Researcher: The target is a short-chain dehydrogenase: MPRTVVIGGVGPTTGASLARRFAEEGDQVALWARSNGFTDRLAEDLRAETAGDVGAVQVDVTDPEAVRDGVSAVNDLFGTVDVYVHNTPAPGWSGPLDSDPEELATTLDTVCYGFTLVVDELLADLREDGGTVILNTGDFARWIAREMAAQLAPEGVHVAHVFIDGRVNSESIPDEIPDEKRADPDVLAEEFLHLVEQDRDAWSFDVDFRPWGDDAFRTWR

The starting design is an 86-residue minibinder: NKLYKYLLRLFFKFKKEFAKFKKDLRKEFPDDDDDDVKKKAKKLDDNFEPVKDAFKQFMVERLGFDPDEVDDILKNYDEDDVDDLS

Folding the sequences together gives this model.
């Protein structure tokens, strides 16, 4: 049976590359976003271009009823969910002088609360055959993923936290930023597939990806 | 549900980061005069209140905590105390 993958928070860069990579594997992929314009077009393109089946579902992950309805919609389309990737936008941490409290409040809601709502709704599916949950929202929510891992790993569910530090390549990146400081979202998507396919005798939990030219490598001394 | 304990640890990490940055302003900005340091110190204090308010609002509105209990926890506890909360 093909694997069923839900991606929470699908936009044009990392989310789209994840969707494509899983669809190319022959998976059934549900694209979650708060609006359907981009995701409807992406689903149509991926159904035409890959072996996978792809559907768009409108879901606000901070709304419990929307999450319940969204999971029901995926179950109707594709059956039991095997993989959940939480990929909602998270504001970067700019340090204490430049922090924006509205961005923090939004992040608590969409990342911490939304991730918990979705995983709770998916528990029965994930437990059925040993599912995978990936939290990909930055360093902010690692602690939530750790708690989930402690609860779910004994039940055969792989929980991983991914931190992508640096600039993910997109049209919005200024042209003067060198190629070596840009993370390739298609290369990153391959690594997410690897996490999903890891043997349970050697699961990763906390994974940090950076392009080789990232400034962080110059400051870790 | 242990979500609130992880959020509290995160809050206390922010609190500690603000305090450390405030303490280290001269090291971070060695060319600042006293007035510049004073302005940055005030900005740090002003920026921390909305951070605290965001965590409180989330714990009260999404997790159903009593507002006065949250105020006490955020004021009087640190990350080492979180496991002792019931």
């Amino acid at each position: 049976m093909p694997r069923t993958v839900v991606i929470g928070g699908v936009g044009p860069t990392t989310g789209a590359s994840l969707a494509r990579r899983f669809a190319e594997e022959g998976d059934q992929v549900a694209l979650w976003a708060r609006s359907n314009g981009f995701t409807d077009r992406l689903a149509e393109d991926l159904r035409a271009e890959t072996a996978g089946d792809v559907g768009a579902v409108q879901v606000d992950v901070t709304d419990p009823e929307a999450v319940r309805d969204g999971v029901s919609a995926v179950n109707d389309l594709f059956g039991t969910v095997d993989v959940y990737v939480h990929n909602t936008p998270a504001p970067g941490w700019s340090g204490p002088l430049d922090s924006d409290p509205e961005e923090l409040a939004t992040t608590l809601d969409t990342v911490c609360y939304g991730f918990t709502l979705v995983v709770d709704e998916l528990l029965a599916d994930l437990r059925e055959d040993g599912g995978t949950v990936i939290l990909n929202t930055g360093d902010f929510a690692r602690w939530i993923a750790r708690e989930m891992a402690a609860q779910l790993a004994p039940e055969g569910v792989h929980v991983a936290h991914v931190f992508i530090d640096g600039r993910v390549n997109s049209e919005s990146i200024p042209d003067e930023i060198p190629d070596e400081k840009r993370a390739d979202p298609d290369v990153l998507a391959e690594e997410f597939l690897h996490l999903v396919e890891q043997d349970r005798d050697a699961w990763s939990f906390d994974v940090d990806f950076r392009p080789w030219g990232d400034d962080a490598f110059r400051t870790w001394r | 549900n242990k979500l609130y304990k992880y959020l509290l640890r995160l809050f206390f990490k922010f609190k500690k980061e603000f305090a450390k940055f405030k303490k280290d302003l001269r090291k971070e900005f060695p060319d600042d005069d006293d007035d510049d340091v004073k302005k940055k110190a005030k900005k740090l204090d002003d920026n921390f209140e909305p951070v605290k308010d965001a965590f409180k609002q989330f714990m009260v509105e999404r997790l159903g905590f009593d507002p006065d209990e949250v105020d006490d926890i955020l004021k009087n506890y640190d990350e080492d105390d979180v496991d002792d909360l019931s």

Where do they meet?

Modeller: Two binder helices cover a largely hydrophobic site. On the target, it spans a loop bearing W93, P96 and L97, a helical stretch including L104, L108, D109 and Y113, and another with F140, W143 and E147. Residues numbered above 86 are always the target's, and lower ones are the binder's unless I say otherwise. All structures and binding effects here are computed, not measured. Each mutant is built on and compared with the incumbent, the best design so far.

Researcher: What does E17V/R62F do? In the first helix, E17 hydrogen-bonds to W93 and lies against it and P96. In the second, R62 forms a salt bridge with D109 and rests on Y113.

Modeller: Predicted binding is weaker, and the mutant has no reliable placement on the target. Neither new side chain can make the old polar interaction, but this pair cannot tell us which loss matters.

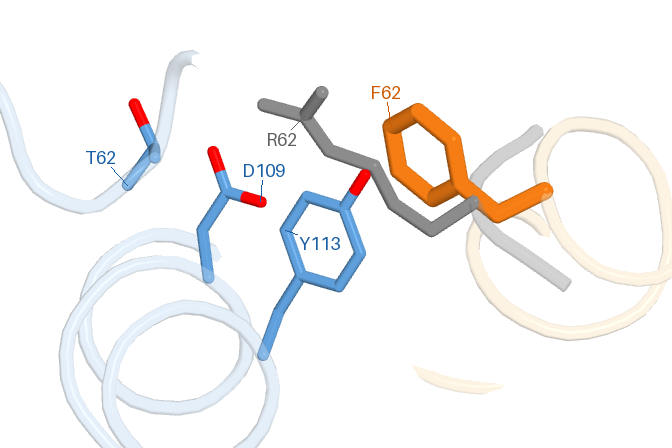
R62F from the mutant overlaid on the earlier pose near target T62, D109 and Y113, with the old side chain gray, the new one orange and target residues blue. In every panel, a dashed line is a polar contact in that particular model; some don't hold up in repeat predictions, and the text doesn't count them.

Researcher: And F14L? That first-helix ring touches W93, L104 and F140.

Modeller: Predicted affinity is about the same, so the starting design stays. Leucine keeps F140 and trades the others for L108, while N1 gains a hydrogen bond to D120. A smaller hydrophobic side chain seems sufficient here.

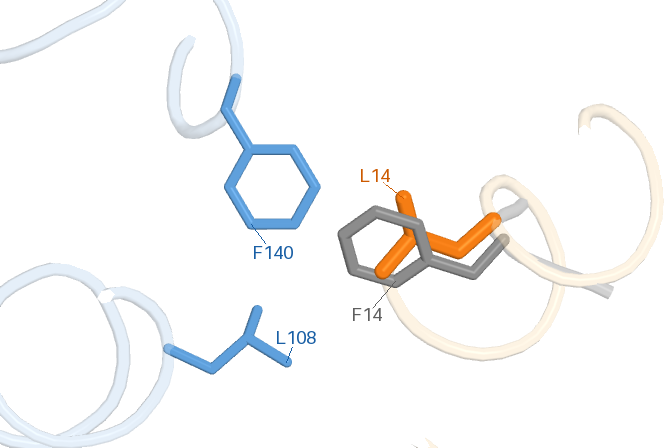
F14L near target L108 and F140, with the old binder overlaid on the new pose.

Researcher: P50, in the second helix, sits against P101. What about P50K?

Modeller: The modelled interface holds level, and the substitution is not kept. Lysine still meets P101, though F29 loses touch with L97 and N47 loses its hydrogen bond to that residue's backbone. Proline is apparently not essential.

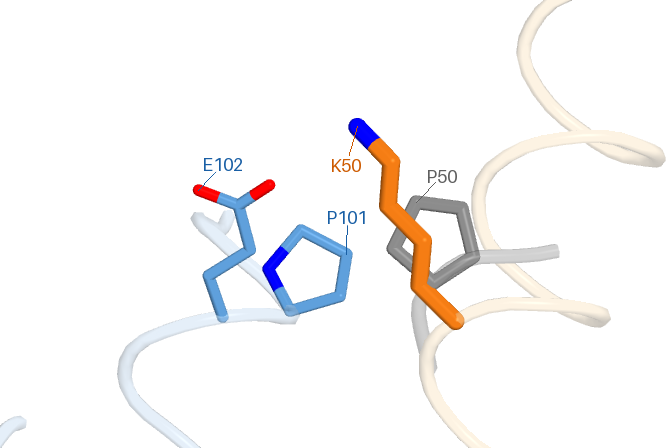
P50K beside target P101 and E102.

Researcher: How does L10V/F55L fare? L10, in the first helix, contacts F140, and F55, in the second, contacts L108.

Modeller: The pair is predicted to diminish binding and leaves the docking uncertain. Both substitutions shrink hydrophobic side chains, which could loosen the packing, but their effects are not separated here.

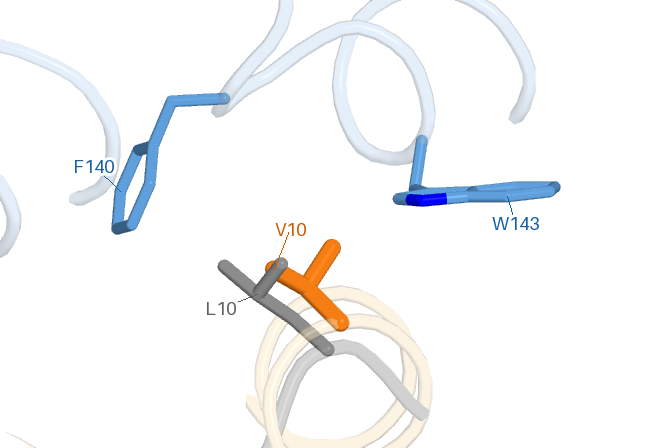
L10V from the mutant overlaid on the earlier pose near target F140 and W143.

Researcher: What if the proline against P101 becomes an acid, P50D?

Modeller: Predicted affinity rises, and this mutant becomes the incumbent. Aspartate keeps the P101 contact, while A54 loses its contact with A105. Those contacts don't explain the gain. Since lysine made no difference, simply removing a proline from the helix is unlikely to be the whole reason.

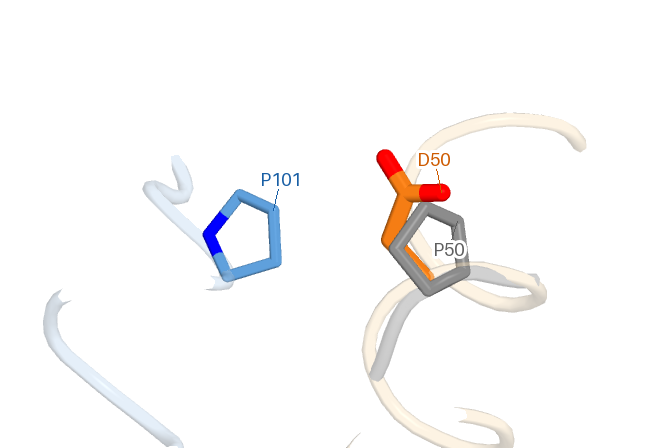
P50D beside target P101.

Researcher: Take R62G, at the arginine that pairs with D109 and leans on Y113.

Modeller: Predicted binding is much weaker, with no trustworthy pose. Glycine offers neither a charge for D109 nor a side chain for Y113, and its flexibility tends to destabilize helices. Any of these could contribute.

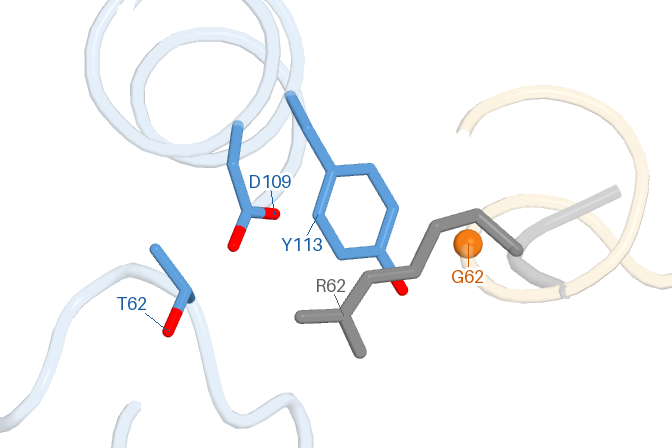
R62G near target T62, D109 and Y113.

Researcher: K40 lies against L97 from the second helix. What comes of K40R?

Modeller: It is predicted to be harmless but no help, so lysine stays. Arginine only grazes L97, which suggests this contact contributes little.

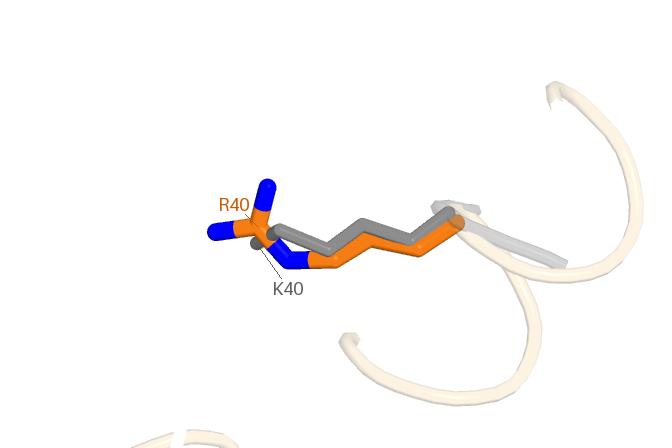
K40R, with the old binder overlaid on the new pose and no target residue near enough to draw.

Researcher: What about R62D, reversing the charge of the residue that meets D109 and Y113?

Modeller: The modelled interface deteriorates. Aspartate still touches Y113, but it puts a negative charge close to D109. Exchanging a salt bridge for repulsion is the likely cost.

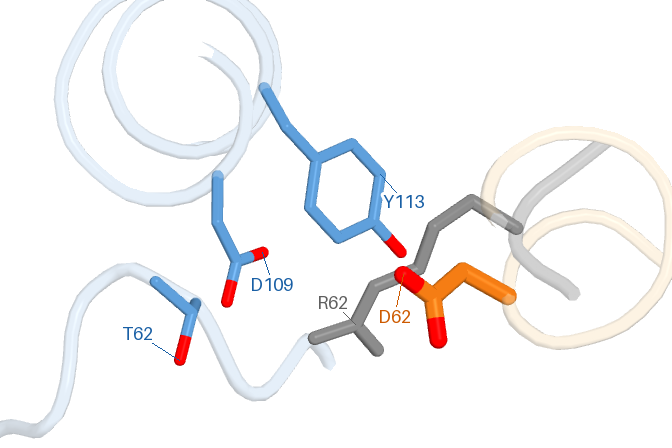
R62D near target T62, D109 and Y113.

Researcher: And Y6K/R62D? In the incumbent, Y6 of the first helix contacts I144 and E147, and R62 has its bridge to D109 and its contact with Y113.

Modeller: Predicted affinity falls sharply, and no dependable pose emerges. The drop exceeds that of R62D alone, so Y6K appears to add harm in this background. Lysine could in principle pair with E147, but it probably cannot replace the ring's broad packing surface.

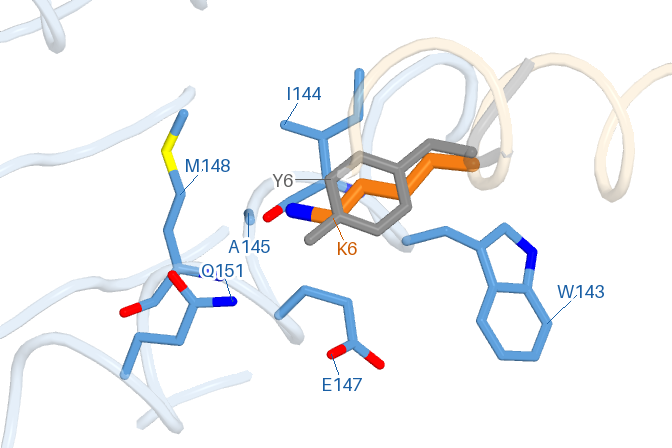
Y6K from the mutant overlaid on the earlier pose near target W143, I144, E147, M148 and Q151.

Researcher: How does R62F do alone, putting a ring where arginine meets D109 and Y113?

Modeller: It is predicted to be very harmful, and the binder's placement becomes uncertain. Phenylalanine might seem a good partner for Y113, but it offers D109 nothing. Glycine, aspartate and phenylalanine all give up the positive charge, so I infer that the salt bridge is important.

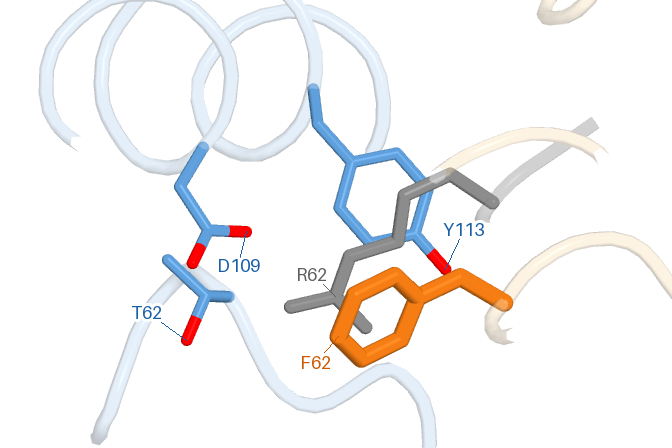
R62F near target T62, D109 and Y113.

Researcher: L44, in the second helix, nestles against P96 and L97. What happens with L44W?

Modeller: Predicted binding is weaker. Tryptophan touches the same residues, Y6 picks up Q151 and N47 packs against P96, while K40 loses L97. The bulky ring may shift the fit around the target loop, though the contacts give no clear cause.

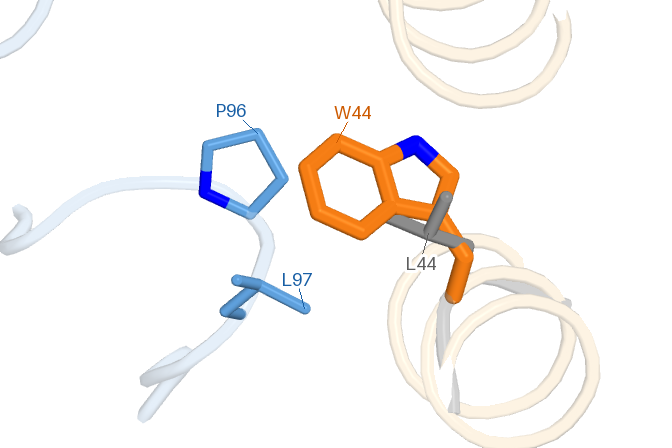
L44W near target P96 and L97, with the old binder overlaid on the new pose.

Researcher: What does L10V do by itself, shortening the leucine that touches F140?

Modeller: Predicted affinity hardly moves, and leucine is retained. Valine contacts F140, W143 and I144, so it seems to suit this hydrophobic patch as well. That casts suspicion on F55L in the earlier pair, although the background differed and F55L has no mutant of its own.

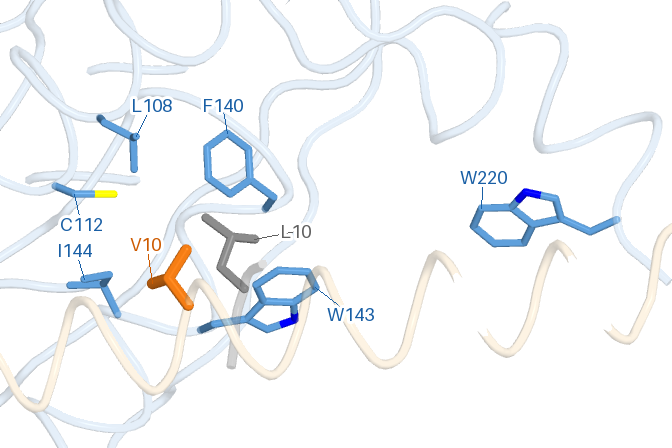
L10V among target L108, C112, F140, W143, I144 and W220.

Researcher: F29 reaches L97 from a binder loop. And F29L?

Modeller: The modelled interface is about as good as before, and the incumbent stands. Leucine makes no lasting contact with the target, so the ring's touch on L97 looks dispensable.

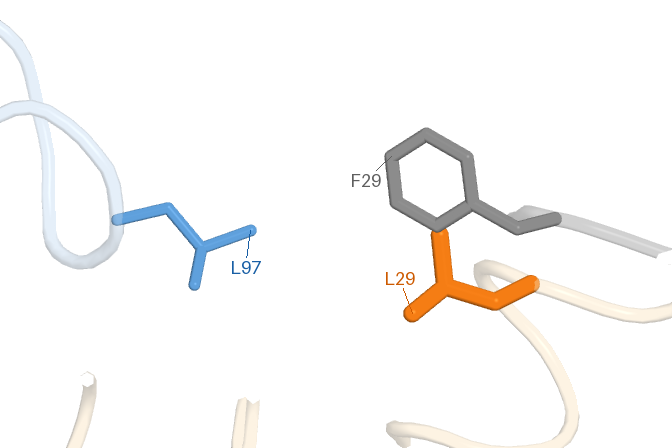
F29L near target L97.

Researcher: Consider F14I/F21Y, both in the first helix. In the incumbent, F14 touches W93, F140 and W220, and F21 lies on P96 and L97.

Modeller: Predicted binding is essentially unchanged, so the pair is not adopted. Isoleucine retains only F140, while tyrosine keeps both loop contacts. This fits the idea that position 14 needs no ring and that position 21 has room for a hydroxyl, though opposing effects could cancel.

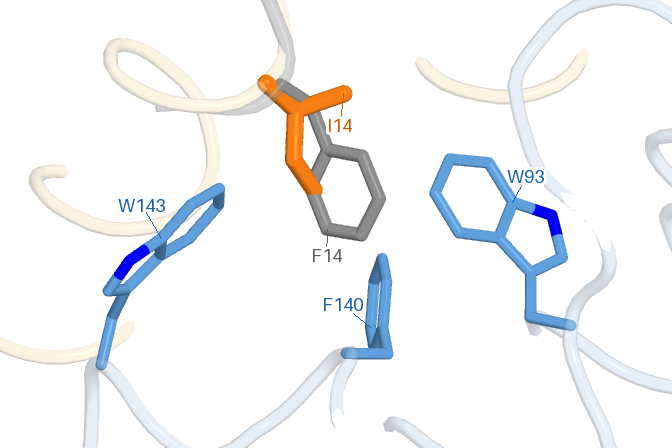
F14I near target W93, F140 and W143, with the old binder overlaid on the new pose.

Researcher: A54, in the second helix, currently touches L104. What about A54V?

Modeller: It is predicted to boost binding greatly, and it joins P50D in the new incumbent. Valine contacts P101, L104 and A105, and N47 now packs against S99. The extra methyl groups probably fill hydrophobic space that alanine left open.

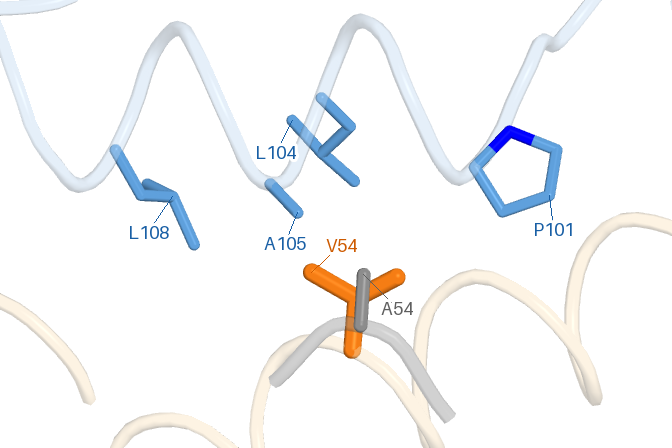
A54V among target P101, L104, A105 and L108.

Researcher: And L3Y/F14I? In this incumbent, L3 contacts Y113 and I144 from the N-terminal loop, and F14 touches W93, L104 and F140.

Modeller: The modelled interface improves, and both substitutions are kept. Y3 lies against T116, V119, D120 and M148, while I14 holds W93 and F140. N1 gains a hydrogen bond to T116 and Y6 reaches M148, although K2 comes near the like-charged R127 and F58 loses contact with D109. Tyrosine's reach across this partly polar patch is a plausible cause, especially as F14I was earlier part of a neutral pair, but neither substitution is isolated.

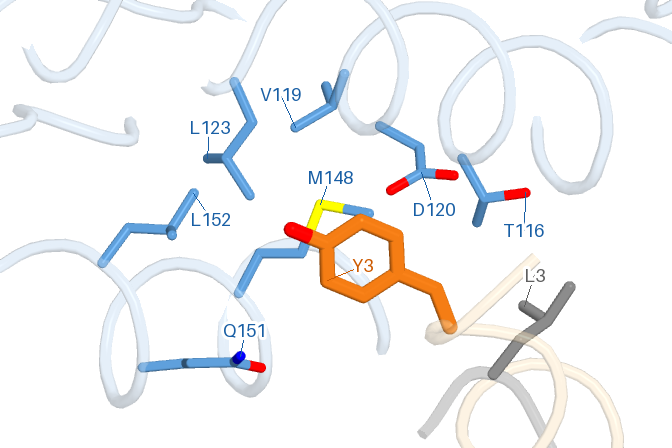
L3Y among target T116, V119, D120, L123, M148, Q151 and L152.

Researcher: Which design comes out best overall?

Modeller: The one carrying L3Y/F14I/P50D/A54V. Its predicted binding is much stronger than the starting design's, and its interface is modelled with confidence. Its sequence is: NKYYKYLLRLFFKIKKEFAKFKKDLRKEFPDDDDDDVKKKAKKLDDNFEDVKDVFKQFMVERLGFDPDEVDDILKNYDEDDVDDLS

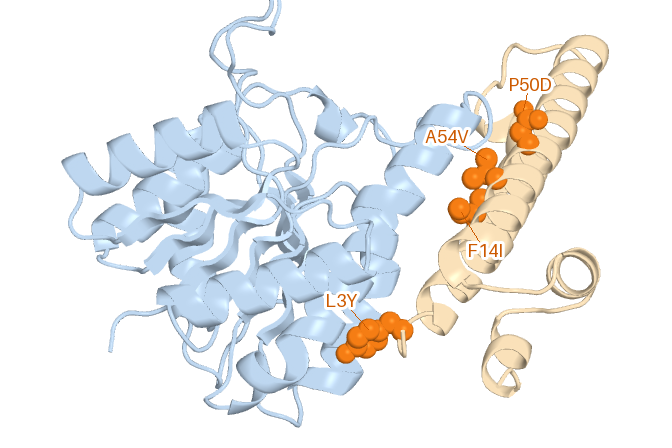
The final complex, with the target pale blue, the binder pale orange and side chains that differ from the start as orange spheres.

Researcher: So what does this target want from a binder?

Modeller: The predictions favor broad hydrophobic packing with a well-placed charge. The clearest preferences are arginine at binder position 62, facing D109 and Y113, and valine at 54, fitted among P101, L104 and A105. They also favor aspartate at 50, for unclear reasons, tyrosine at 6 beside E147 and M148, and probably tyrosine at 3 near T116 and V119.

Positions 10 and 14 cover F140 and accept smaller hydrophobic side chains. F55 and F58 cover L108, though the evidence for keeping F55 is indirect and F58 is untested. F18, F21 and L44 pack against the target loop at P96, where N47 hydrogen-bonds to the backbone, while F29 and K40 seem less important.

The predictions argue against glycine, aspartate or phenylalanine at 62, tryptophan at 44 and probably lysine at 6. They favor added bulk where there appears to be room, as at 54, and caution where leucine already fits, as at 44.